Student: The target is a CD1375-like domain-containing protein: MKTLQQLLAKAKAYLLQQRSIDMMIKLFAINIVEGRFPFHKVPTILKTKVKEQIVLIVGDDNQELIKELTESKEE

The starting antibody Fv, numbered sequentially along each chain, is: VH: QVQLVQSGAEVKKPGASVKLSCKASGYNFEKYYLHWVRQAPGQSLEWLGWIHPKLDVAQYSQKFQDRVTITRDTSARTSYMELSSLRSGDTAVYFCARQISSPYLGPLDYWGKGTLVTVSS VL: DIQMTQSPDSLAVSLGERATINCKSSQSLYQSHIKKNRLAWYQQKPGQPPKVLIYWGSNRASGVPDRFSASGSGTDFTLTISSLQAADVAVYYCHQDYTGLPTFGQGTKVEIK

Co-folded model of the target and the binder:
């Protein structure tokens, strides 16, 4: 009974952590598109997922803007 | 051509919840932020939150974050705002408004006509 | 949250005269990455939703007459109506979206003297 409660609590904590990471990725992408945060300051392990969200926001037919947002080194 | 059509007026008692809708037409619903803003009688505009419909992510005013939930139904091109634990101070007209977001945030360029919510005992 | 303070709370101006509304933010609204102030001005007439006049500090929105202009930078901003008309009787709000958590000023009521 205590062991089952511990497993359920760990599963709940894991799911909450995954939702928090997903939200953080989306908020990074939004702030980059809106000019509040530079892409190069995104943690390396998140850069691919953040770029995917940027493409969703601006559209994959806007390659020049995607390049400007994700390949600029200035803030 | 761009329209934001809001649900009808509501009368609620203190402690209840209200869920308002905002149906969009004439533009790509998923591409633009949608904001919820209220105005009590004779008072200034007060921002409640926004949602990005494509990403399904929302941000809320710190004042309201424990009582407000903003959602959307993409197939219906509709956003919903739910305010819980209503009190008399929540009596206001509630607007939805679209924000231009490419390449950088622009203004709230189209507004719904607003929904009056009256909270009375 | 960024506080937005307008002055005056109300003003009365004769037809054809200049109206000036000030807005002060609790912190700078200048975003160097985009070289724009994240400030807008809205007009609201009784029984209507707000209508945007100015965005990014000084850019006039489409269809807004050129008698409306705006200036300022950082924390101090001004909306000017160069020659007041009857149609300009309204409440005017400044608005910031610098942090992605927008706030409005308290509003300035403009009347005909």
């Amino acid at each position: 009974m205590k062991t089952l409660q511990q497993l359920l609590a760990k599963a709940k904590a894991y799911l909450l952590q995954q939702r928090s990471i997903d939200m953080m990725i989306k908020l990074f992408a939004i702030n980059i598109v809106e000019g509040r945060f530079p892409f190069h300051k995104v943690p390396t392990i998140l850069k691919t997922k953040v770029k995917e969200q940027i493409v969703l926001i601006v559209g994959d037919d806007n390659q020049e803007l995607i390049k400007e947002l994700t390949e600029s080194k200035e803030e | 051509q761009v329209q934001l059509v809001q649900s009808g007026a509501e009368v609620k008692k203190p402690g209840a919840s209200v869920k308002l809708s905002c149906k969009a037409s004439g533009y790509n619903f998923e591409k633009y932020y949608l904001h919820w803003v209220r105005q009590a009688p004779g008072q200034s505009l007060e921002w409640l939150g926004w949602i990005h419909p494509k990403l399904d992510v929302a941000q809320y005013s710190q004042k309201f974050q424990d009582r407000v939930t903003i959602t959307r139904d993409t197939s219906a091109r509709t956003s919903y705002m739910e305010l819980s634990s209503l009190r008399s101070g929540d009596t206001a007209v509630y607007f939805c408004a679209r924000q231009i977001s490419s390449p950088y945030l622009g203004p709230l360029d189209y507004w719904g006509k607003g929904t009056l919510v009256t909270v009375s005992s | 949250d960024i506080q937005m303070t307008q002055s005056p709370d109300s003003l009365a101006v004769s037809l054809g005269e200049r109206a000036t509304i000030n807005c002060k933010s609790s912190q700078s609204l200048y975003q160097s990455h985009i070289k724009k102030n994240r400030l807008a001005w809205y007009q609201q007439k009784p029984g209507q939703p707000p209508k945007v006049l100015i965005y990014w500090g000084s850019n006039r929105a489409s269809g807004v007459p050129d008698r409306f202009s705006a200036s300022g930078s950082g924390t101090d901003f001004t909306l000017t109506i160069s020659s007041l008309q009857a149609a300009d009787v309204a409440v005017y709000y400044c608005h910031q979206d610098y942090t992605g958590l927008p706030t409005f000023g308290q509003g300035t009521k403009v009347e005909i003297k």

Tutor: All structures here are predicted, and every verdict on binding is computed from them rather than measured.

Student: What happens with phenylalanine in place of VH Val57 and asparagine in place of VL His33?

Tutor: The design ranks better and becomes the baseline. In CDR-H2, valine touches the target's Met23 and Lys26; the larger ring also reaches Leu27 and Ile30, plausibly covering more nonpolar helix surface. In CDR-L1, asparagine trades histidine's backbone hydrogen bond with target Glu75 for one with Gly35. Neither change can be credited alone.

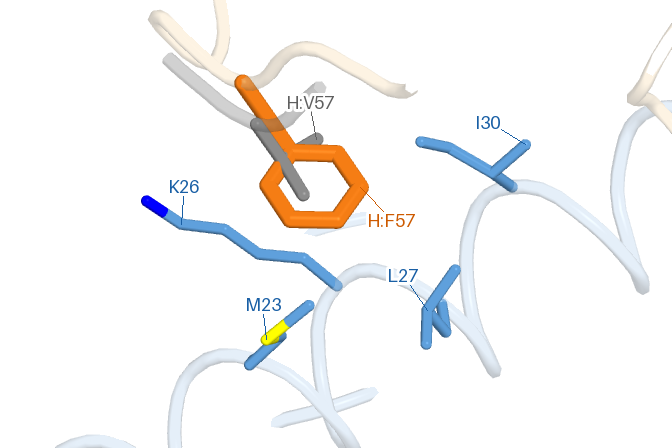
Phenylalanine (orange) replaces VH Val57 (gray) beside target Met23, Lys26, Leu27 and Ile30 (blue). Here and below, any dashes link polar atoms that lie close in one sampled model; the description keeps to bonds found in a majority of the models.

Student: And leucine in place of VH His52, with threonine in place of VL Ile34?

Tutor: The calculation favors the pair, so both carry forward. The baseline's histidine lies against target Ile57, whereas leucine meets Ile30, a natural partner for a branched hydrocarbon. Threonine only grazes target Gly35, where isoleucine had no steady contact. VH Tyr33 loses a hydrogen bond to target Glu34, yet the design gains overall.

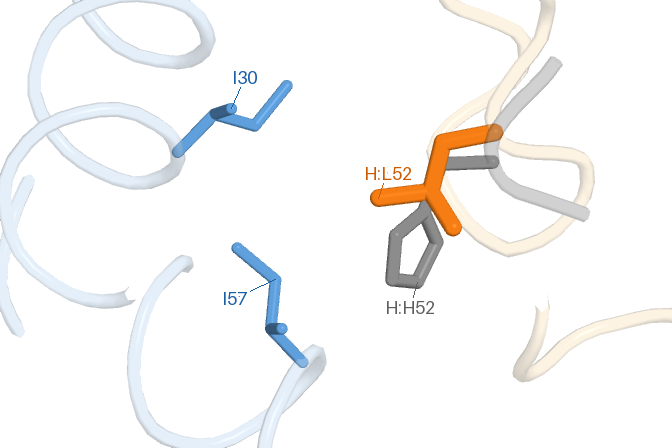
Leucine replaces VH His52 near target Ile30 and Ile57.

Student: What about tyrosine in place of VH Leu55 and phenylalanine in place of VL Tyr98?

Tutor: Predicted binding is far weaker, and the complex cannot be modelled reliably. Leu55 nestles among the target's Lys26, Ile30, Leu56 and Ile57, where a rigid ring may not fit. Tyr98 bonds to target Arg36 through a backbone hydrogen bond. I suspect position 55, but the changes are not separated.

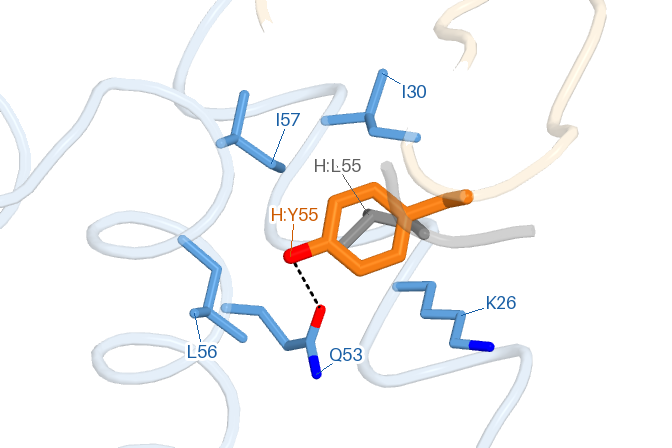
Tyrosine replaces VH Leu55 among target Lys26, Ile30, Gln53, Leu56 and Ile57.

Student: How does serine in place of VL Asp97 fare?

Tutor: It is predicted to be tolerated, without gain, so the baseline stands. This CDR-L3 aspartate only brushes target Arg36, while serine makes a backbone hydrogen bond with it, as does VL Thr99. The acidic charge seems dispensable, and extra hydrogen bonds need not improve a design.

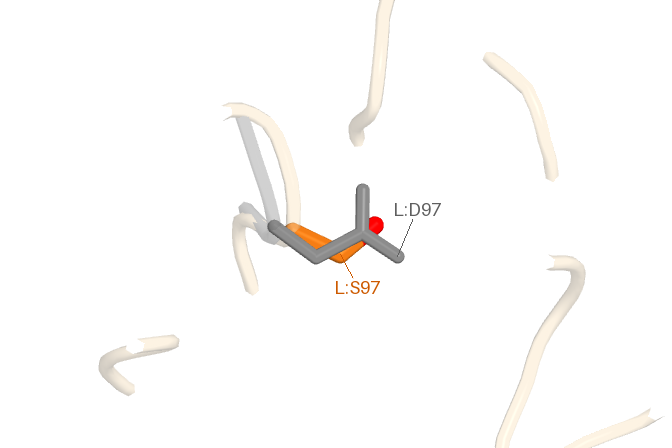
Serine replaces VL Asp97, with no target residue close enough to draw.

Student: Suppose we put tyrosine in place of VH Leu52 and glutamine in place of VL Asp97.

Tutor: That ranks far worse. Tyrosine leaves target Ile30 for Ile57, where histidine also sat, while glutamine skims Arg36 just as aspartate does. Since position 97 accepts serine, losing leucine's fit against Ile30 is the likelier cause, though unproven.

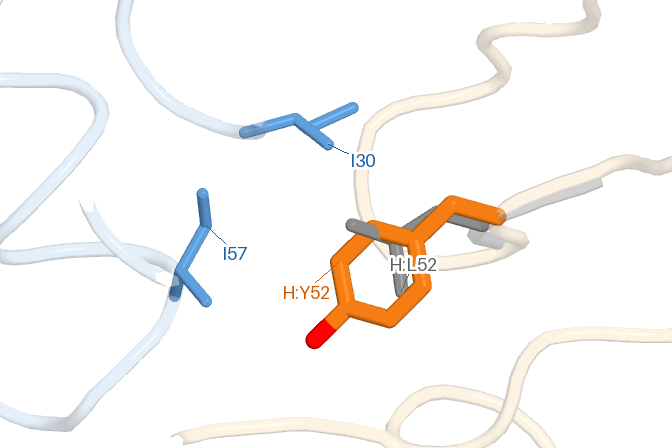
Tyrosine replaces VH Leu52 near target Ile30 and Ile57.

Student: What of arginine in place of VH Tyr33 and phenylalanine in place of VH Trp50?

Tutor: Together they are predicted to be very damaging, leaving no trustworthy pose. Both original rings rest on target Ile30. Arginine brings charge to that nonpolar patch and phenylalanine offers less surface, so either could undermine it.

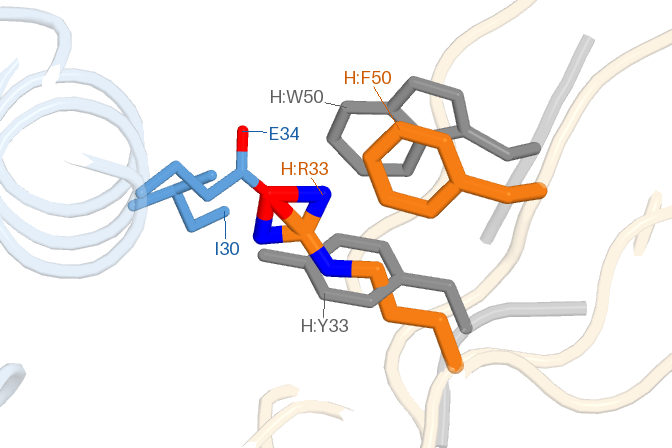
Arginine replaces VH Tyr33 and phenylalanine replaces VH Trp50 near target Ile30 and Glu34.

Student: And phenylalanine in place of VH Tyr33, with tryptophan in place of VH Lys54?

Tutor: The calculation strongly disfavors this and finds no convincing placement. Phenylalanine keeps the ring that meets target Ile30 but lacks the hydroxyl that can bond to Glu34. Tryptophan substitutes rigid bulk for a flexible chain lying along target Leu56. Either might be responsible.

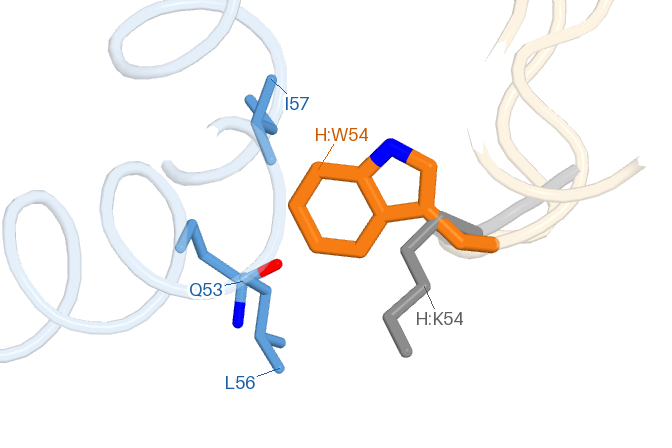
Tryptophan replaces VH Lys54 near target Gln53, Leu56 and Ile57, with the variant laid onto the earlier pose.

Student: What does a round with methionine in place of VH Leu55 and threonine in place of VH Pro103 give?

Tutor: It ranks worse. Methionine keeps the backbone hydrogen bond to target Lys26 and still meets Ile30 and Ile57, but exchanges Leu56 for polar Gln53. In CDR-H3, proline sits against target Leu65, while threonine only grazes it and Val33. Looser nonpolar packing at either site may outweigh the hydrogen bonds gained elsewhere.

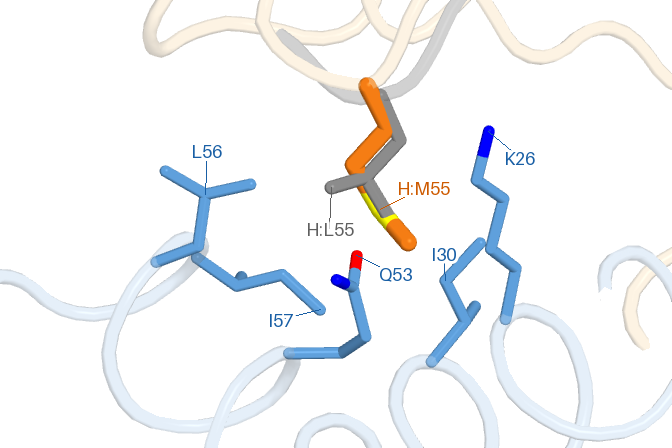
Methionine replaces VH Leu55 among target Lys26, Ile30, Gln53, Leu56 and Ile57.

Student: How about phenylalanine in place of both VH Lys54 and VH Pro103?

Tutor: Predicted binding is much weaker. Phe54 adds target Ile57 to lysine's Leu56 contact, and Phe103 adds Ile57 and Val58 to proline's Leu65. However, VH Leu55 loses target Leu56. The rings may disturb the existing fit, but the mostly richer contacts do not explain so large a drop.

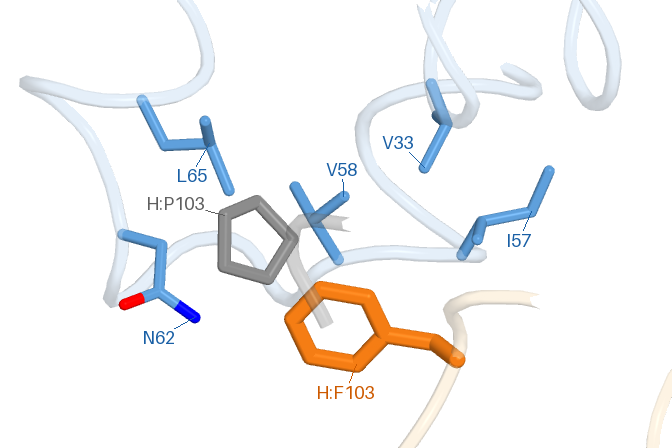
Phenylalanine replaces VH Pro103 near target Val33, Ile57, Val58, Asn62 and Leu65, with the old binder laid onto the new pose.

Student: What about aspartate in place of VH Leu52?

Tutor: This is expected to hurt badly, and no dependable pose emerges. Burying a carboxylate where leucine meets target Ile30 would cost its hydration, which probably explains the result.

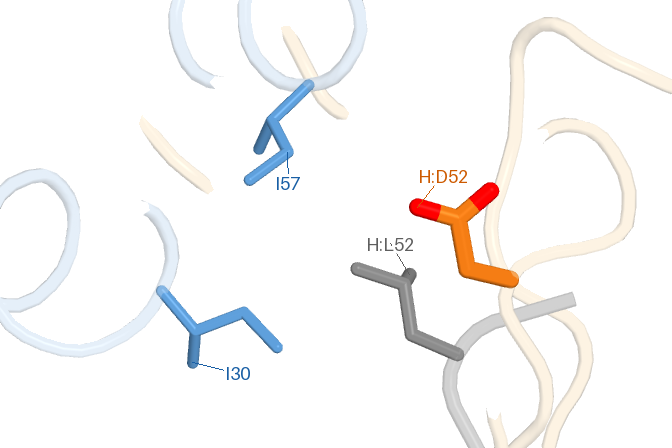
Aspartate replaces VH Leu52 near target Ile30 and Ile57.

Student: And tryptophan in place of VH Phe57?

Tutor: It ranks far worse, with the binder's placement uncertain. Phenylalanine already spans the target's Met23, Lys26, Leu27 and Ile30; a fused double ring may be too wide for that spot.

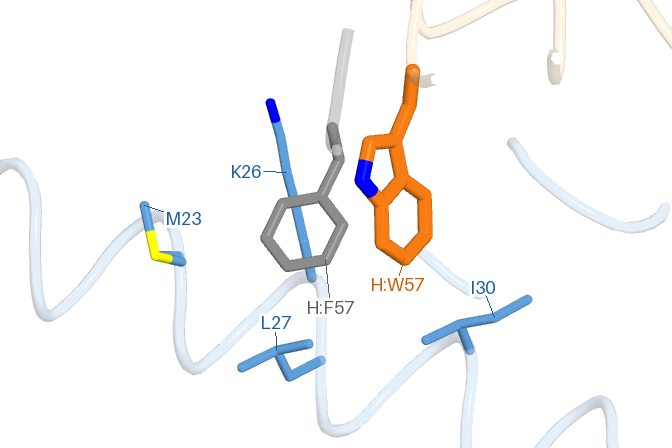
Tryptophan replaces VH Phe57 beside target Met23, Lys26, Leu27 and Ile30.

Student: What about tyrosine in place of VH Phe57, with glutamine in place of VL Asn33?

Tutor: Predicted binding is essentially unchanged, and we keep the baseline. Tyrosine preserves phenylalanine's contacts, suggesting that a single ring suits this site. Glutamine still touches target Gly35 but loses the backbone hydrogen bond, while VH Tyr33 regains its bond to target Glu34.

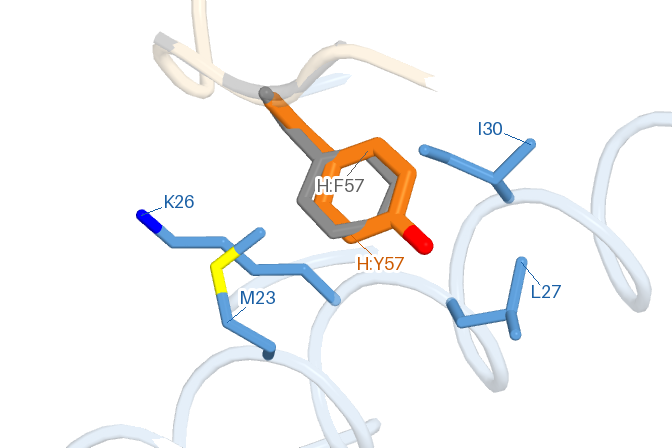
Tyrosine replaces VH Phe57 beside target Met23, Lys26, Leu27 and Ile30.

Student: And lysine in place of VH Pro103, with leucine in place of VL Gly100?

Tutor: The pair ranks about level and is not kept. Lysine swaps proline's contact with target Leu65 for a salt bridge to Glu68. Leucine meets target Asn31, whereas glycine only skimmed Arg36. VH Leu105 loses its backbone hydrogen bond to target Glu34, so gains and losses may cancel.

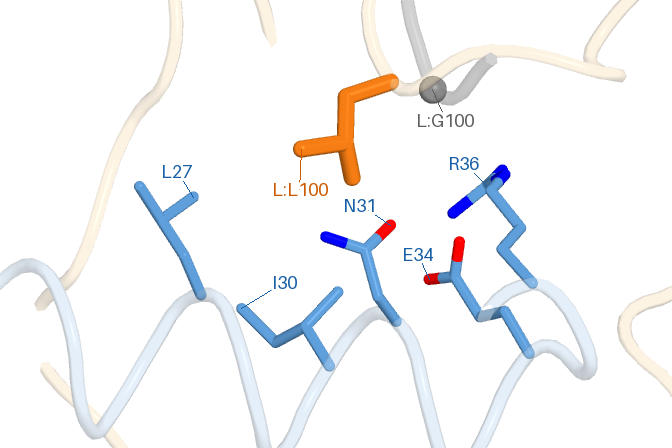
Leucine replaces VL Gly100 near target Leu27, Ile30, Asn31, Glu34 and Arg36.

Student: What does arginine in place of VL Gln31 do?

Tutor: It is predicted to be advantageous and joins the baseline. Glutamine lightly touches the target's Glu34, Gly35 and Arg36; arginine lies against Arg36, and VH Tyr33 recovers its hydrogen bond to target Glu34. Like charges repel, but arginines can stack their flat ends, which might explain the gain.

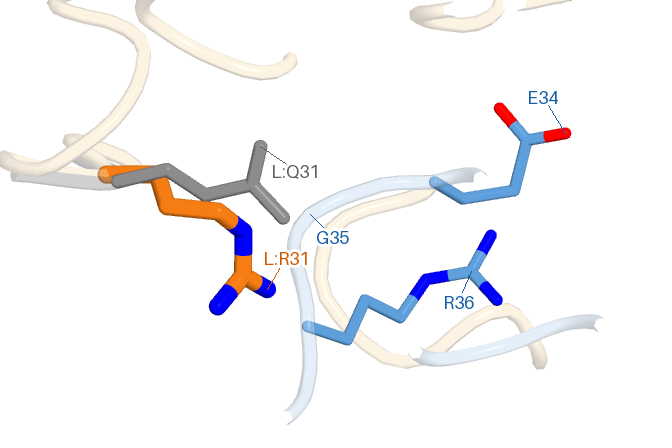
Arginine replaces VL Gln31 near target Glu34, Gly35 and Arg36.

Student: And leucine in place of VH Tyr33?

Tutor: The design ranks far worse. In CDR-H1, tyrosine contacts target Ile30 and Glu34 and hydrogen-bonds to the latter; leucine merely brushes Glu34. With the earlier arginine and phenylalanine rounds, this suggests that ring and hydroxyl may both matter, though only leucine appears alone.

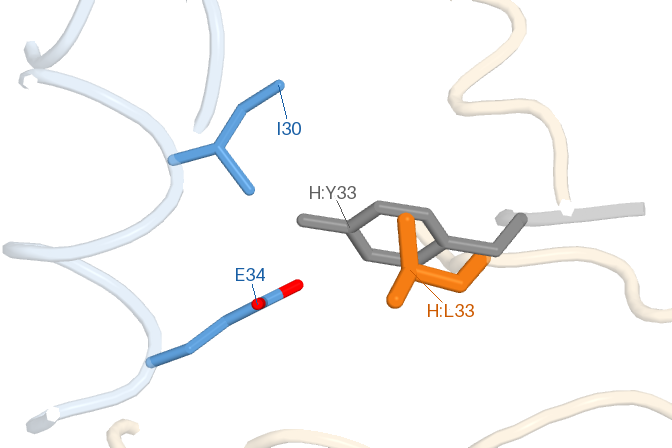
Leucine replaces VH Tyr33 near target Ile30 and Glu34.

Student: Which design is best overall?

Tutor: The one carrying VH Leu52 and Phe57 with VL Arg31, Asn33 and Thr34. It ranks far better than the start, with a confidently predicted interface: VH: QVQLVQSGAEVKKPGASVKLSCKASGYNFEKYYLHWVRQAPGQSLEWLGWILPKLDFAQYSQKFQDRVTITRDTSARTSYMELSSLRSGDTAVYFCARQISSPYLGPLDYWGKGTLVTVSS VL: DIQMTQSPDSLAVSLGERATINCKSSQSLYRSNTKKNRLAWYQQKPGQPPKVLIYWGSNRASGVPDRFSASGSGTDFTLTISSLQAADVAVYYCHQDYTGLPTFGQGTKVEIK

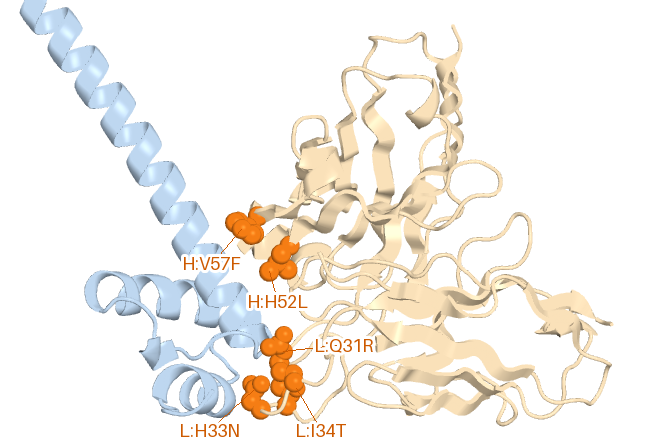
The final complex shows the target in pale blue, the binder in pale orange and the changed side chains as orange spheres.

Student: So what does this target want from a binder?

Tutor: The predictions favor close nonpolar packing around its Ile30, supplied by VH Tyr33, Trp50, Leu52, Leu55 and a single aromatic ring at 57, with VH Lys54 alongside target Leu56. They favor hydrogen bonds to target Glu34 from VH Tyr33 and the VH Leu105 backbone, with VH Tyr104 packed beside it. At the target's Gly35 and Arg36, they favor VL Arg31 and accept asparagine or glutamine at VL 33.

They disfavor aspartate at VH 52, tryptophan at VH 57 and leucine at VH 33. Rings at VH 52, 54, 55 or 103 also look risky, though that evidence comes from paired changes. Fit appears to matter more than added bulk or extra contacts.